A protein surface built largely from loops poses an awkward chemical problem. Aromatic rings lie beside charged side chains, amides and exposed backbone, so a binder has to cover the nonpolar patches while finding partners for the polar groups it shields from water. The target here, a GUN4-like domain-containing protein from Chlamydomonas, offers such a surface to a 91-residue minibinder. All structures and outcomes below come from computation, not from experiment.

Target sequence: MAVRVAAGKLDSVSLFGGDTASLLGGSQVVEKKRSCKDAVMEVELGTTVGIDYTALRDHLANGAFREAEDETRALLIKLAGSEAVKRNWVYFTEVKNISVTDFQTLDNLWKAASNNKFGYSVQKEIWMQNQKRWPKFFKQIDWVQGENNNYRKWPMEFTYSLDAPRGHMPLTNALRGTQLFQAIMEHPAFDKTSTSKTLDQKAAESAGRTASLF

Starting binder sequence: SEEEKVINLAKETLKELFKIDDVEVTLLNSNLDEITIGGMDTAIAMSKKIKIKGEEKPYVADVFTLVSRDENGELILEVIEVDLFEAEDFE

Structure prediction before any mutation:
């Protein structure tokens, strides 16, 4: 509605005109001027169980996303508890063992490394925008390809760079189905990412049913 | 074949779980020839449309099978998850 007229001196308006728009879009302009490395190194590495996040932080700070994926998987296994460590993977029922603080540290690192392109909270936002319909969500985050929605082969067919679409990483469990992923998306750490923008979530709750065999 | 073993396990899993007499299943992706002794990967099999008793809409199921090899190189298969989707979500 409001049309902004440039007066040739609008640099002063854009100097601090962005301060009112900064909460709507101007904060992203500020973040585009900062390197992701600087943002990653500023993330608070909170933990309730003494997890060392420095390897993940360093990988993300260096743009080493393949290595950061491997570290994220290893950290989730450690966080899930001794049975997950013995098994070397996480059952969906073990996600509740991971604290809000630790999930927030993981998410904050991925968001910082990617100018908010990546992270569990970003994935939850996209999942909710797709009414929790897993096939549509997977297509939007580029985990499937072709007319039959074939899952991309791990690890070589995923994109380990900022060229990937929003929500592409963390991959964590791209190949282990929706039960684990849904447990992560519905973890209390990410409750604040649901929005009124998603429809009343009742319709989506019936679309991606998962039958557990174990 | 090894692919047939994965497909047949997925079929039997769906037949048992949903009490259906027949189901067509295809492998979506598989790295079976790349799995070495001590290695592990997931095979994904997708059903054609299935009708589940008590449901109004048809569904498609993905069957996720954990695949490893024993010391003789033979497949060890464990179905770890079955995911249901409304068939219309693939339209």
């Amino acid at each position: 509605m409001a049309v902004r007229v440039a007066a040739g001196k609008l640099d002063s308006v854009s100097l601090f005109g962005g301060d009112t728009a900064s909460l709507l879009g101007g904060s992203q302009v500020v973040e585009k001027k900062r390197s992701c490395k600087d943002a990653v190194m500023e993330v608070e590495l909170g933990t309730t169980v003494g997890i060392d996040y420095t390897a993940l932080r360093d990988h993300l700070a260096n743009g080493a996303f393949r290595e950061a994926e491997d570290e994220t998987r290893a950290l989730l296994i450690k966080l899930a508890g001794s049975e997950a460590v013995k098994r070397n993977w996480v059952y969906f029922t073990e996600v509740k063992n991971i604290s809000v603080t630790d999930f927030q540290t993981l998410d904050n690192l991925w968001k910082a490394a990617s100018n908010n392109k990546f992270g569990y909270s970003v994935q939850k936002e996209i999942w909710m925008q797709n009414q929790k319909r897993w096939p549509k969500f997977f297509k939007q985050i580029d985990w499937v390809q072709g007319e039959n929605n074939n899952y991309r082969k791990w690890p070589m067919e995923f994109t380990y760079s900022l060229d990937a679409p929003r929500g592409h990483m963390p991959l964590t469990n791209a190949l282990r189905g929706t039960q684990l992923f849904q447990a992560i998306m519905e973890h209390p750490a990410f409750d604040k990412t649901s929005t009124s923008k998603t429809l009343d979530q009742k319709a989506a709750e019936s679309a991606g049913r998962t039958a557990s065999l174990f | 074949s090894e692919e047939e073993k994965v497909i047949n396990l997925a079929k039997e899993t769906l037949k048992e779980l949903f009490k259906i007499d027949d189901v067509e299943v295809t492998l979506l992706n598989s790295n079976l020839d790349e799995i070495t002794i001590g290695g592990m990967d997931t095979a994904i099999a997708m059903s054609k449309k299935i009708k589940i008793k008590g449901e109004e809409k048809p569904y498609v199921a993905d069957v996720f099978t954990l695949v490893s090899r024993d010391e003789n190189g033979e497949l060890i298969l464990e179905v770890i998850e079955v995911d249901l989707f409304e068939a219309e979500d693939f339209e």

In the starting model, the binder's β-strands lie against target Tyr151 and the stretch from Leu175 to Gln179, while its C-terminal end reaches target Arg133, Trp134 and Pro135. Substitutions are always in the binder. Each design is made from, and compared with, the best one so far, called the reference.

Design 1. What does L17I/N29D do to the starting binder?

Result: It is predicted to diminish binding. Binder position 17, in the first helix, has no stable target contact as either leucine or isoleucine. Loop residue 29 rests against target Lys153 both before and after, and its new negative charge yields no salt bridge. The contacts leave the decline unexplained.

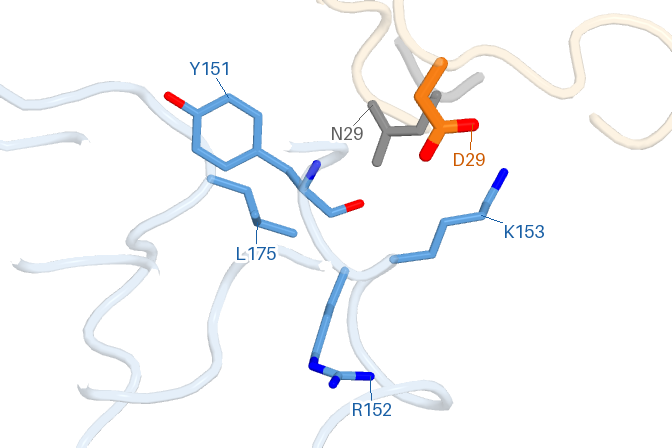
N29D near target Tyr151, Arg152, Lys153 and Leu175, with the old side chain gray, the new one orange and target residues blue. Only one of the repeated predictions is pictured each time, with dashes for its possible hydrogen bonds; the description keeps to bonds found in a majority of the models.

Design 2. How does I44V/E81K compare with the reference?

Result: It is a far poorer predicted binder, with no reliable placement on the target. Binder Ile44, on strand 2, ordinarily touches target Tyr151, and Glu81, on strand 4, hydrogen-bonds to the backbone of target Thr178 and Gln179. Lysine cannot accept hydrogen bonds as a carboxylate does, though valine's shorter reach may also matter.

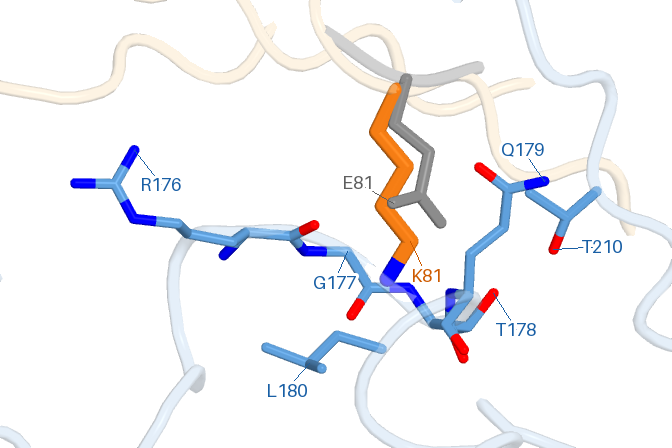
E81K beside target Arg176, Gly177, Thr178 and Gln179.

Design 3. What is the effect of S30P/V79T?

Result: The pair is predicted to improve binding, and this design becomes the reference. Thr79, on strand 4, meets target Trp89, where valine had no lasting contact. Loop residue 30 loses its faint touch on target Lys153. Elsewhere, binder Glu34 gains a salt bridge to Lys153, and binder Ile44 and Leu66 settle against target Leu175 and Arg176, respectively. The broader fit may explain the gain, but neither substitution can be credited alone.

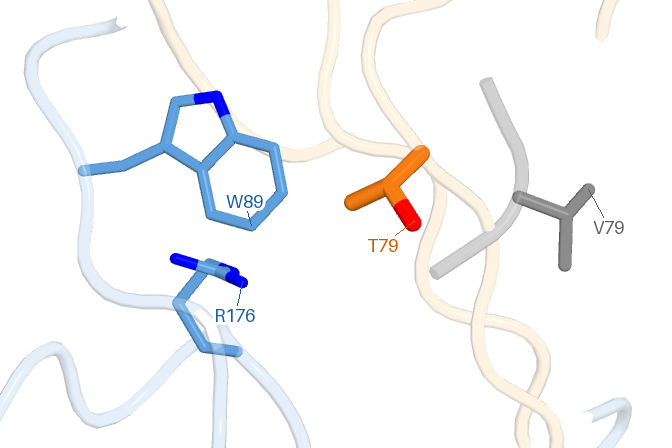
V79T with target Trp89 and Arg176.

Design 4. What happens with D89F/F90Y in the binder's C-terminal loop?

Result: Binding is predicted to be severely impaired, and the bound arrangement becomes uncertain. In the reference, binder Asp89 forms a salt bridge with target Arg133, while Phe90 lies against target Pro135 and Asn149. Phenylalanine at 89 cannot pair charges, and tyrosine at 90 adds a hydroxyl that may not be accommodated.

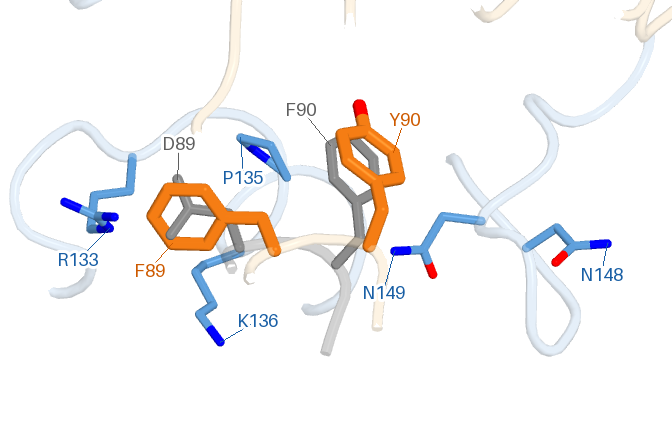
D89F/F90Y near target Arg133, Pro135 and Asn149.

Design 5. How does the binder fare with T79R/D83E, both on strand 4?

Result: It is predicted to bind much more weakly, without a well-defined position. Binder Asp83 normally hydrogen-bonds to target Thr178, including its backbone. Glutamate keeps the charge, but its extra methylene could spoil that geometry. Arginine also brings bulk and charge to the spot where Thr79 meets target Trp89. The substitutions are dropped, so Thr79 stays.

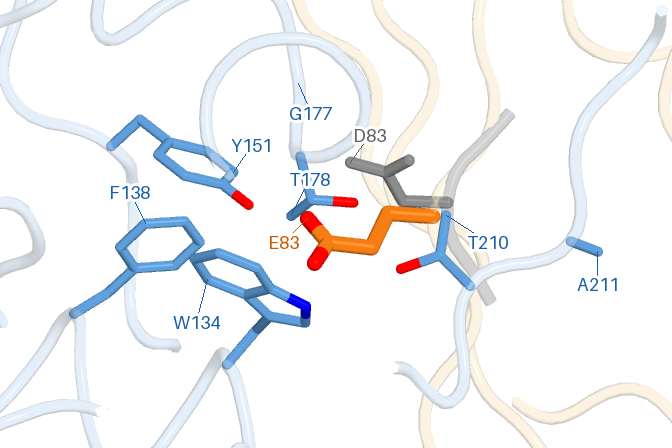
D83E near target Gly177, Thr178 and Thr210.

Design 6. What follows from F64M/F85Y?

Result: The combination is predicted to be strongly deleterious, and no trustworthy complex emerges. Binder Phe64, on strand 3, covers target Tyr151, Leu175, Arg176 and Gly177, while Phe85, on strand 4, sits against target Trp134, Pro135 and Thr178. Methionine gives up a flat, rigid face, and tyrosine puts a hydroxyl into largely nonpolar surroundings. Either could be costly.

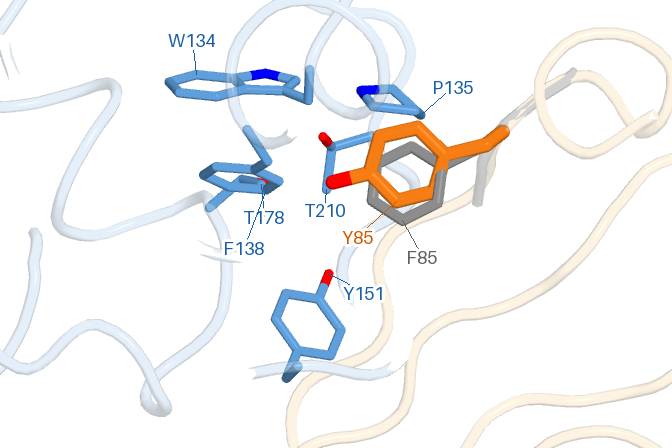
F85Y beside target Trp134, Pro135 and Thr178.

Design 7. What does N29F/F90Q do?

Result: It is predicted to diminish binding sharply, leaving the binder's position unresolved. Binder Asn29 only grazes target Leu175 in the reference, so it has little contact to lose, although a ring might crowd it. Glutamine at 90 removes the aromatic surface that lay on target Pro135, and proline rings are common partners for aromatic side chains.

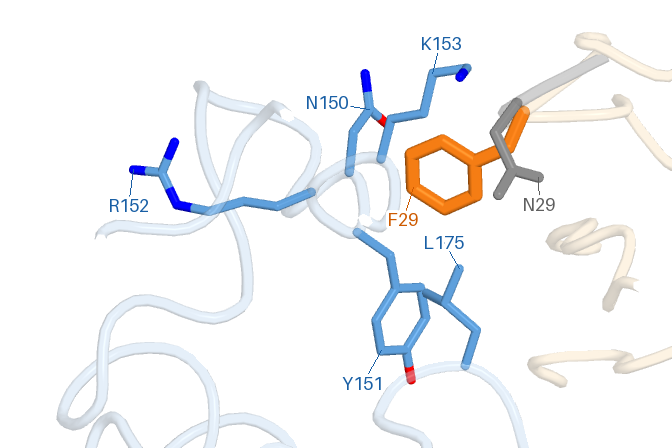
N29F near target Tyr151, Lys153 and Leu175.

Design 8. How does L28W/I80F, which adds aromatic residues to a loop and to strand 4, perform?

Result: This is a much poorer predicted binder, and it docks differently. Binder Leu28 touched target Asn150, whereas Trp28 lies among target Tyr151, Trp154, Phe158 and Leu175 and hydrogen-bonds to the backbone of Arg152 and Trp154. Binder residue 80 leaves target Leu213 for the target's N-terminus, from Met1 to Arg4. These contacts belong to another binding mode, so their abundance is no evidence of a better fit.

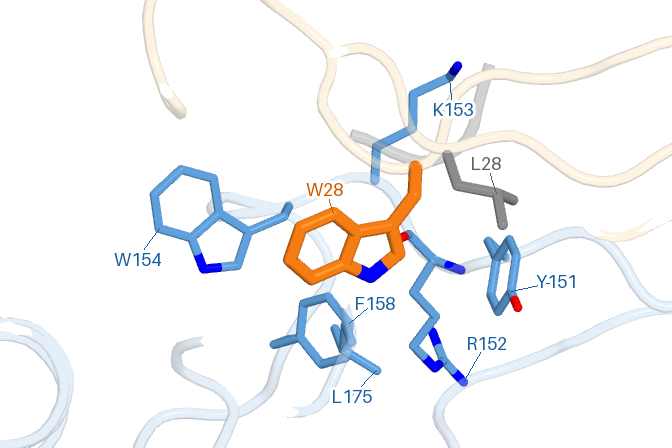
L28W among target Tyr151, Arg152, Trp154, Phe158 and Leu175.

Design 9. What if F64M is combined with another partner, in F64M/L84Q?

Result: Binding is again predicted to be greatly impaired, with no dependable docking. Binder Leu84, on strand 4, merely brushes target Arg209 and Thr210. Suspicion therefore falls on losing the Phe64 ring beside target Tyr151, as in design 6, although L84Q could affect the binder's own fold.

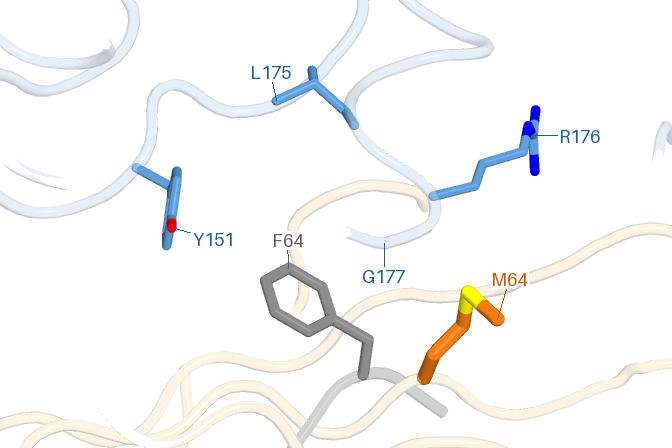
F64M with target Tyr151, Leu175, Arg176 and Gly177.

Design 10. What is the outcome of D83Y/L84R, at neighboring strand positions?

Result: Much weaker binding is predicted, and the model cannot settle on a complex. Tyrosine replaces the compact carboxylate with which binder Asp83 grips target Thr178. Arginine at 84 also puts a positive charge near target Arg209. Lost hydrogen bonds, crowding and repulsion are all plausible causes.

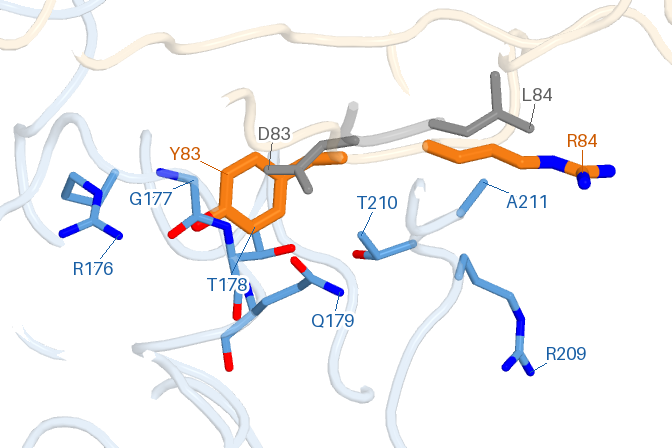
D83Y/L84R near target Thr178, Arg209 and Thr210.

Design 11. How does F64A/E88M change things?

Result: It is predicted to be highly deleterious, and the binder has no clear seat on the target. Alanine leaves almost nothing of the binder side chain that spanned target Tyr151 and the Leu175 to Gly177 loop. Methionine, meanwhile, cannot keep the salt bridge from binder loop residue Glu88 to target Arg133. Both losses may contribute.

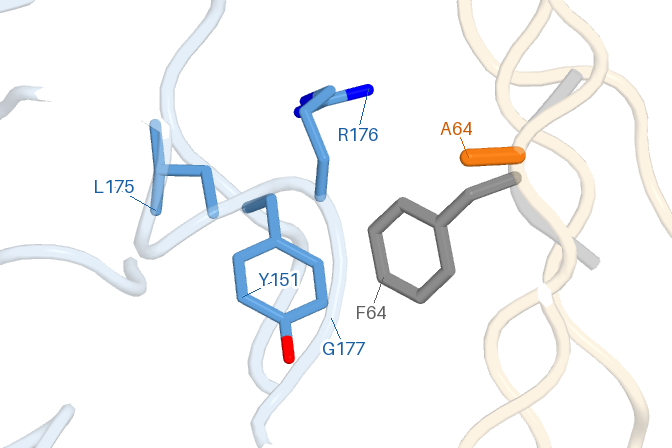
F64A with target Tyr151, Leu175, Arg176 and Gly177.

Design 12. What comes of L66F/E86M, on strands 3 and 4?

Result: The pair is predicted to impair binding markedly. Binder Phe66 keeps leucine's contact with target Trp89 but not with Arg176, and Met86 loses glutamate's salt bridge to target Arg133. The binder shifts, and its Thr42, Thr79 and Glu81 lose their packing on target Leu175, Trp89 and Gly177, respectively. A new hydrogen bond from binder Glu91 to target Lys136, involving backbone, apparently cannot compensate.

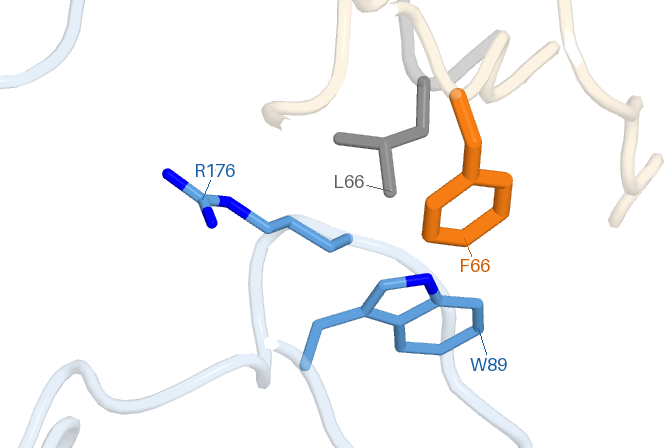
L66F beside target Trp89 and Arg176.

Design 13. How does E81D/F90S measure up?

Result: It is a far poorer predicted binder, and its placement is unreliable. Aspartate keeps the charge of binder Glu81 but may be too short to reach the backbone of target Thr178 and Gln179. Serine at 90 gives up the ring on target Pro135, so the effect of shortening the acid cannot be separated out.

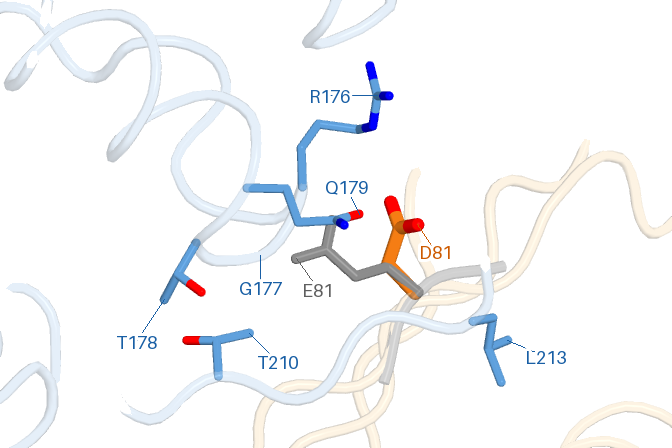
E81D near target Arg176, Thr178 and Gln179.

Design 14. What do the conservative substitutions D83N/F85Y do?

Result: They are predicted to diminish binding greatly. Binder Asn83 hydrogen-bonds to target Thr178 and Thr210 but lacks aspartate's bond to the Thr178 backbone. Tyr85 stays on target Trp134 and Pro135 while trading Thr178 for Gly208. The binder moves, its Glu81 gains a hydrogen bond to Thr178, and its Glu86 loses the salt bridge to target Arg133. This region appears sensitive even to small chemical changes.

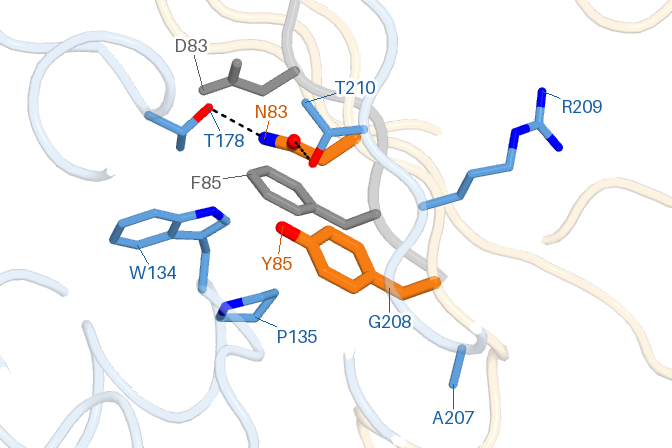
D83N/F85Y with target Trp134, Pro135, Thr178, Gly208 and Thr210.

Design 15. What is the effect of F64T/E81L?

Result: The binder is predicted to bind far more weakly, and no convincing arrangement is found. Threonine is too small to cover the target surface beneath binder Phe64. Leucine at 81 has no side-chain acceptor for the backbone of target Thr178 and Gln179. Packing and hydrogen bonding are probably both compromised.

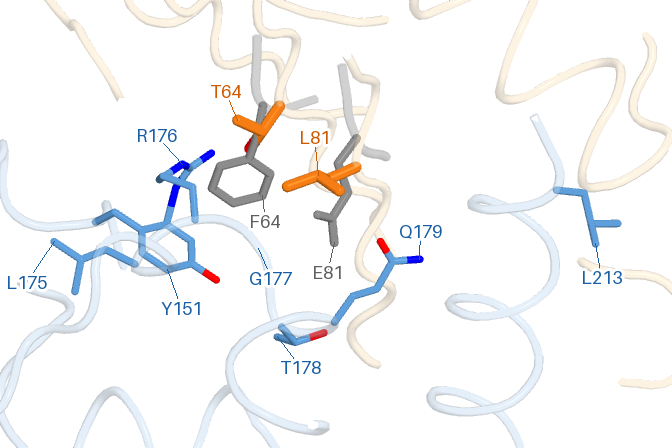
F64T/E81L near target Tyr151 and the stretch from Leu175 to Gln179.

Design 16. How does F64R/L66N, which makes strand 3 more polar, fare?

Result: It is predicted to be very deleterious. Binder Arg64 hydrogen-bonds to target Tyr151 and still touches Arg176 and Gly177, but no longer packs against Tyr151 or Leu175. Asn66 retains only target Trp89. As the binder slides, its Thr42 and Glu81 lose their hydrogen bonds to the backbone of target Leu175 and Thr178, respectively. A polar bond seems a poor exchange for nonpolar packing here.

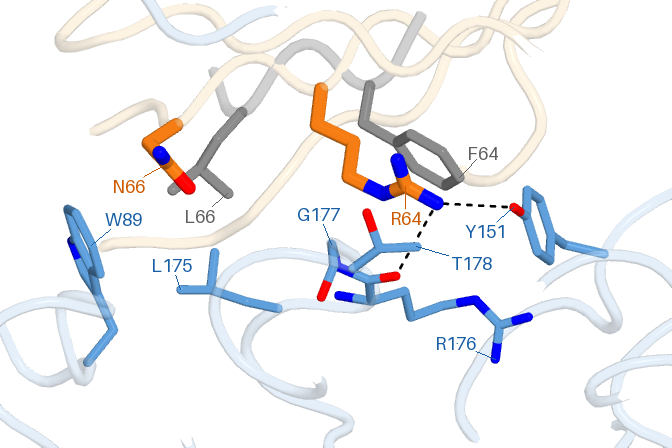
F64R/L66N with target Trp89, Tyr151, Leu175 and Arg176.

Design 17. What happens with M46R/S68K, on strands 2 and 3?

Result: These substitutions are predicted to boost binding, and the design becomes the reference. Binder Met46 only skimmed target Asn148, whereas Arg46 hydrogen-bonds to the backbone of Asn148 and Asn149. Arginine's long, donor-rich side chain suits exposed loop carbonyls. Position 68 makes no persistent target contact before or after, so Arg46 is the likelier contributor, though it is not tested alone. The gain comes even though binder Glu34 loses its salt bridge to target Lys153, and binder Ile44 and Phe64 lose contact with target Leu175.

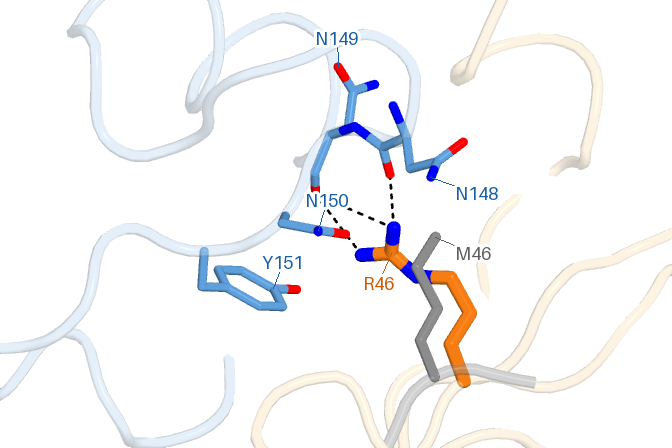
M46R beside target Asn148, Asn149, Asn150 and Tyr151.

Design 18. What does E88I/D89M do in the C-terminal loop?

Result: It is predicted to impair binding severely, with no credible complex, and is not kept. Binder Glu88 and Asp89 both form salt bridges with target Arg133, and neither nonpolar replacement can do so. Together with designs 4, 11 and 12, this suggests that the acidic cluster helps anchor this end of the binder.

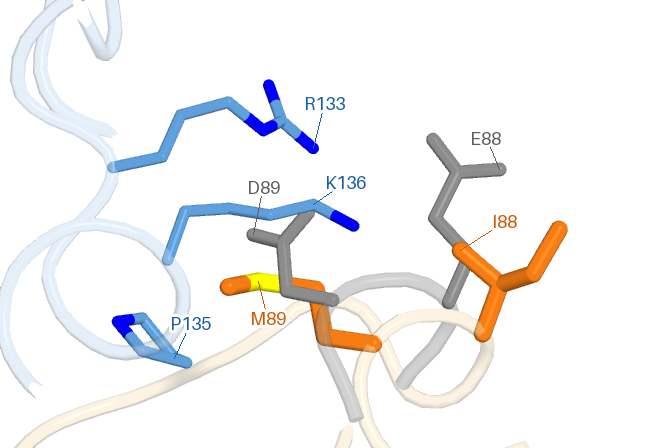
E88I/D89M near target Arg133, Pro135 and Lys136.

The best design overall is design 17, which carries S30P/M46R/S68K/V79T. It is a far better predicted binder than the start, and its interface is modelled with confidence.

Final binder sequence: SEEEKVINLAKETLKELFKIDDVEVTLLNPNLDEITIGGMDTAIARSKKIKIKGEEKPYVADVFTLVKRDENGELILETIEVDLFEAEDFE

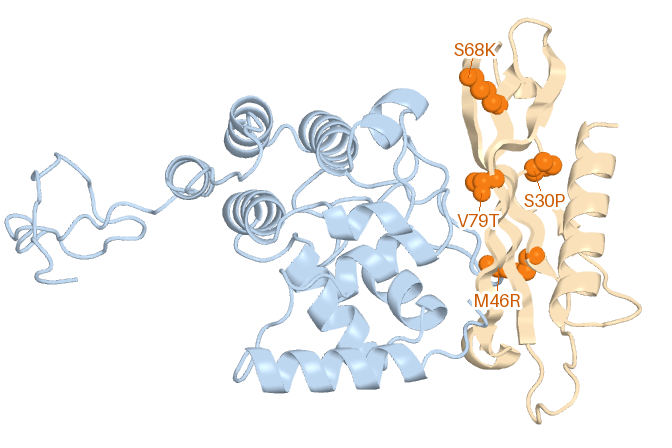
The whole final complex, with the target pale blue, the binder pale orange and the side chains that differ from the start as orange spheres.

What does this target want from a binder? Because the substitutions come in pairs, each preference is an inference. The predictions favor phenylalanine at binder position 64, against target Tyr151, Arg176 and Gly177, and at 85 and 90, around target Pro135. They favor aspartate at 83 for hydrogen bonding to target Thr178, and glutamate at 81, which in the final model forms a salt bridge with target Arg176. Acids at 86, 88 and 89 suit target Arg133.

Around this core, the favored design has a long hydrogen-bond donor, Arg46, reaching the backbone of target Asn148 and Asn149, and moderately sized Leu66 and Thr79 against target Trp89. Binder Thr42 and Asp62, never varied, hydrogen-bond to the backbone of target Leu175 and to Tyr151, respectively.

The predictions disfavor replacing the phenylalanines, even with tyrosine at 85 or 90, neutralizing those acids, or changing side-chain length at 81 and 83. Added bulk at 28, 66, 79 and 80 also appears only in poorer designs. They favor keeping the aromatic and acidic core intact and adding contacts from positions that make little or none.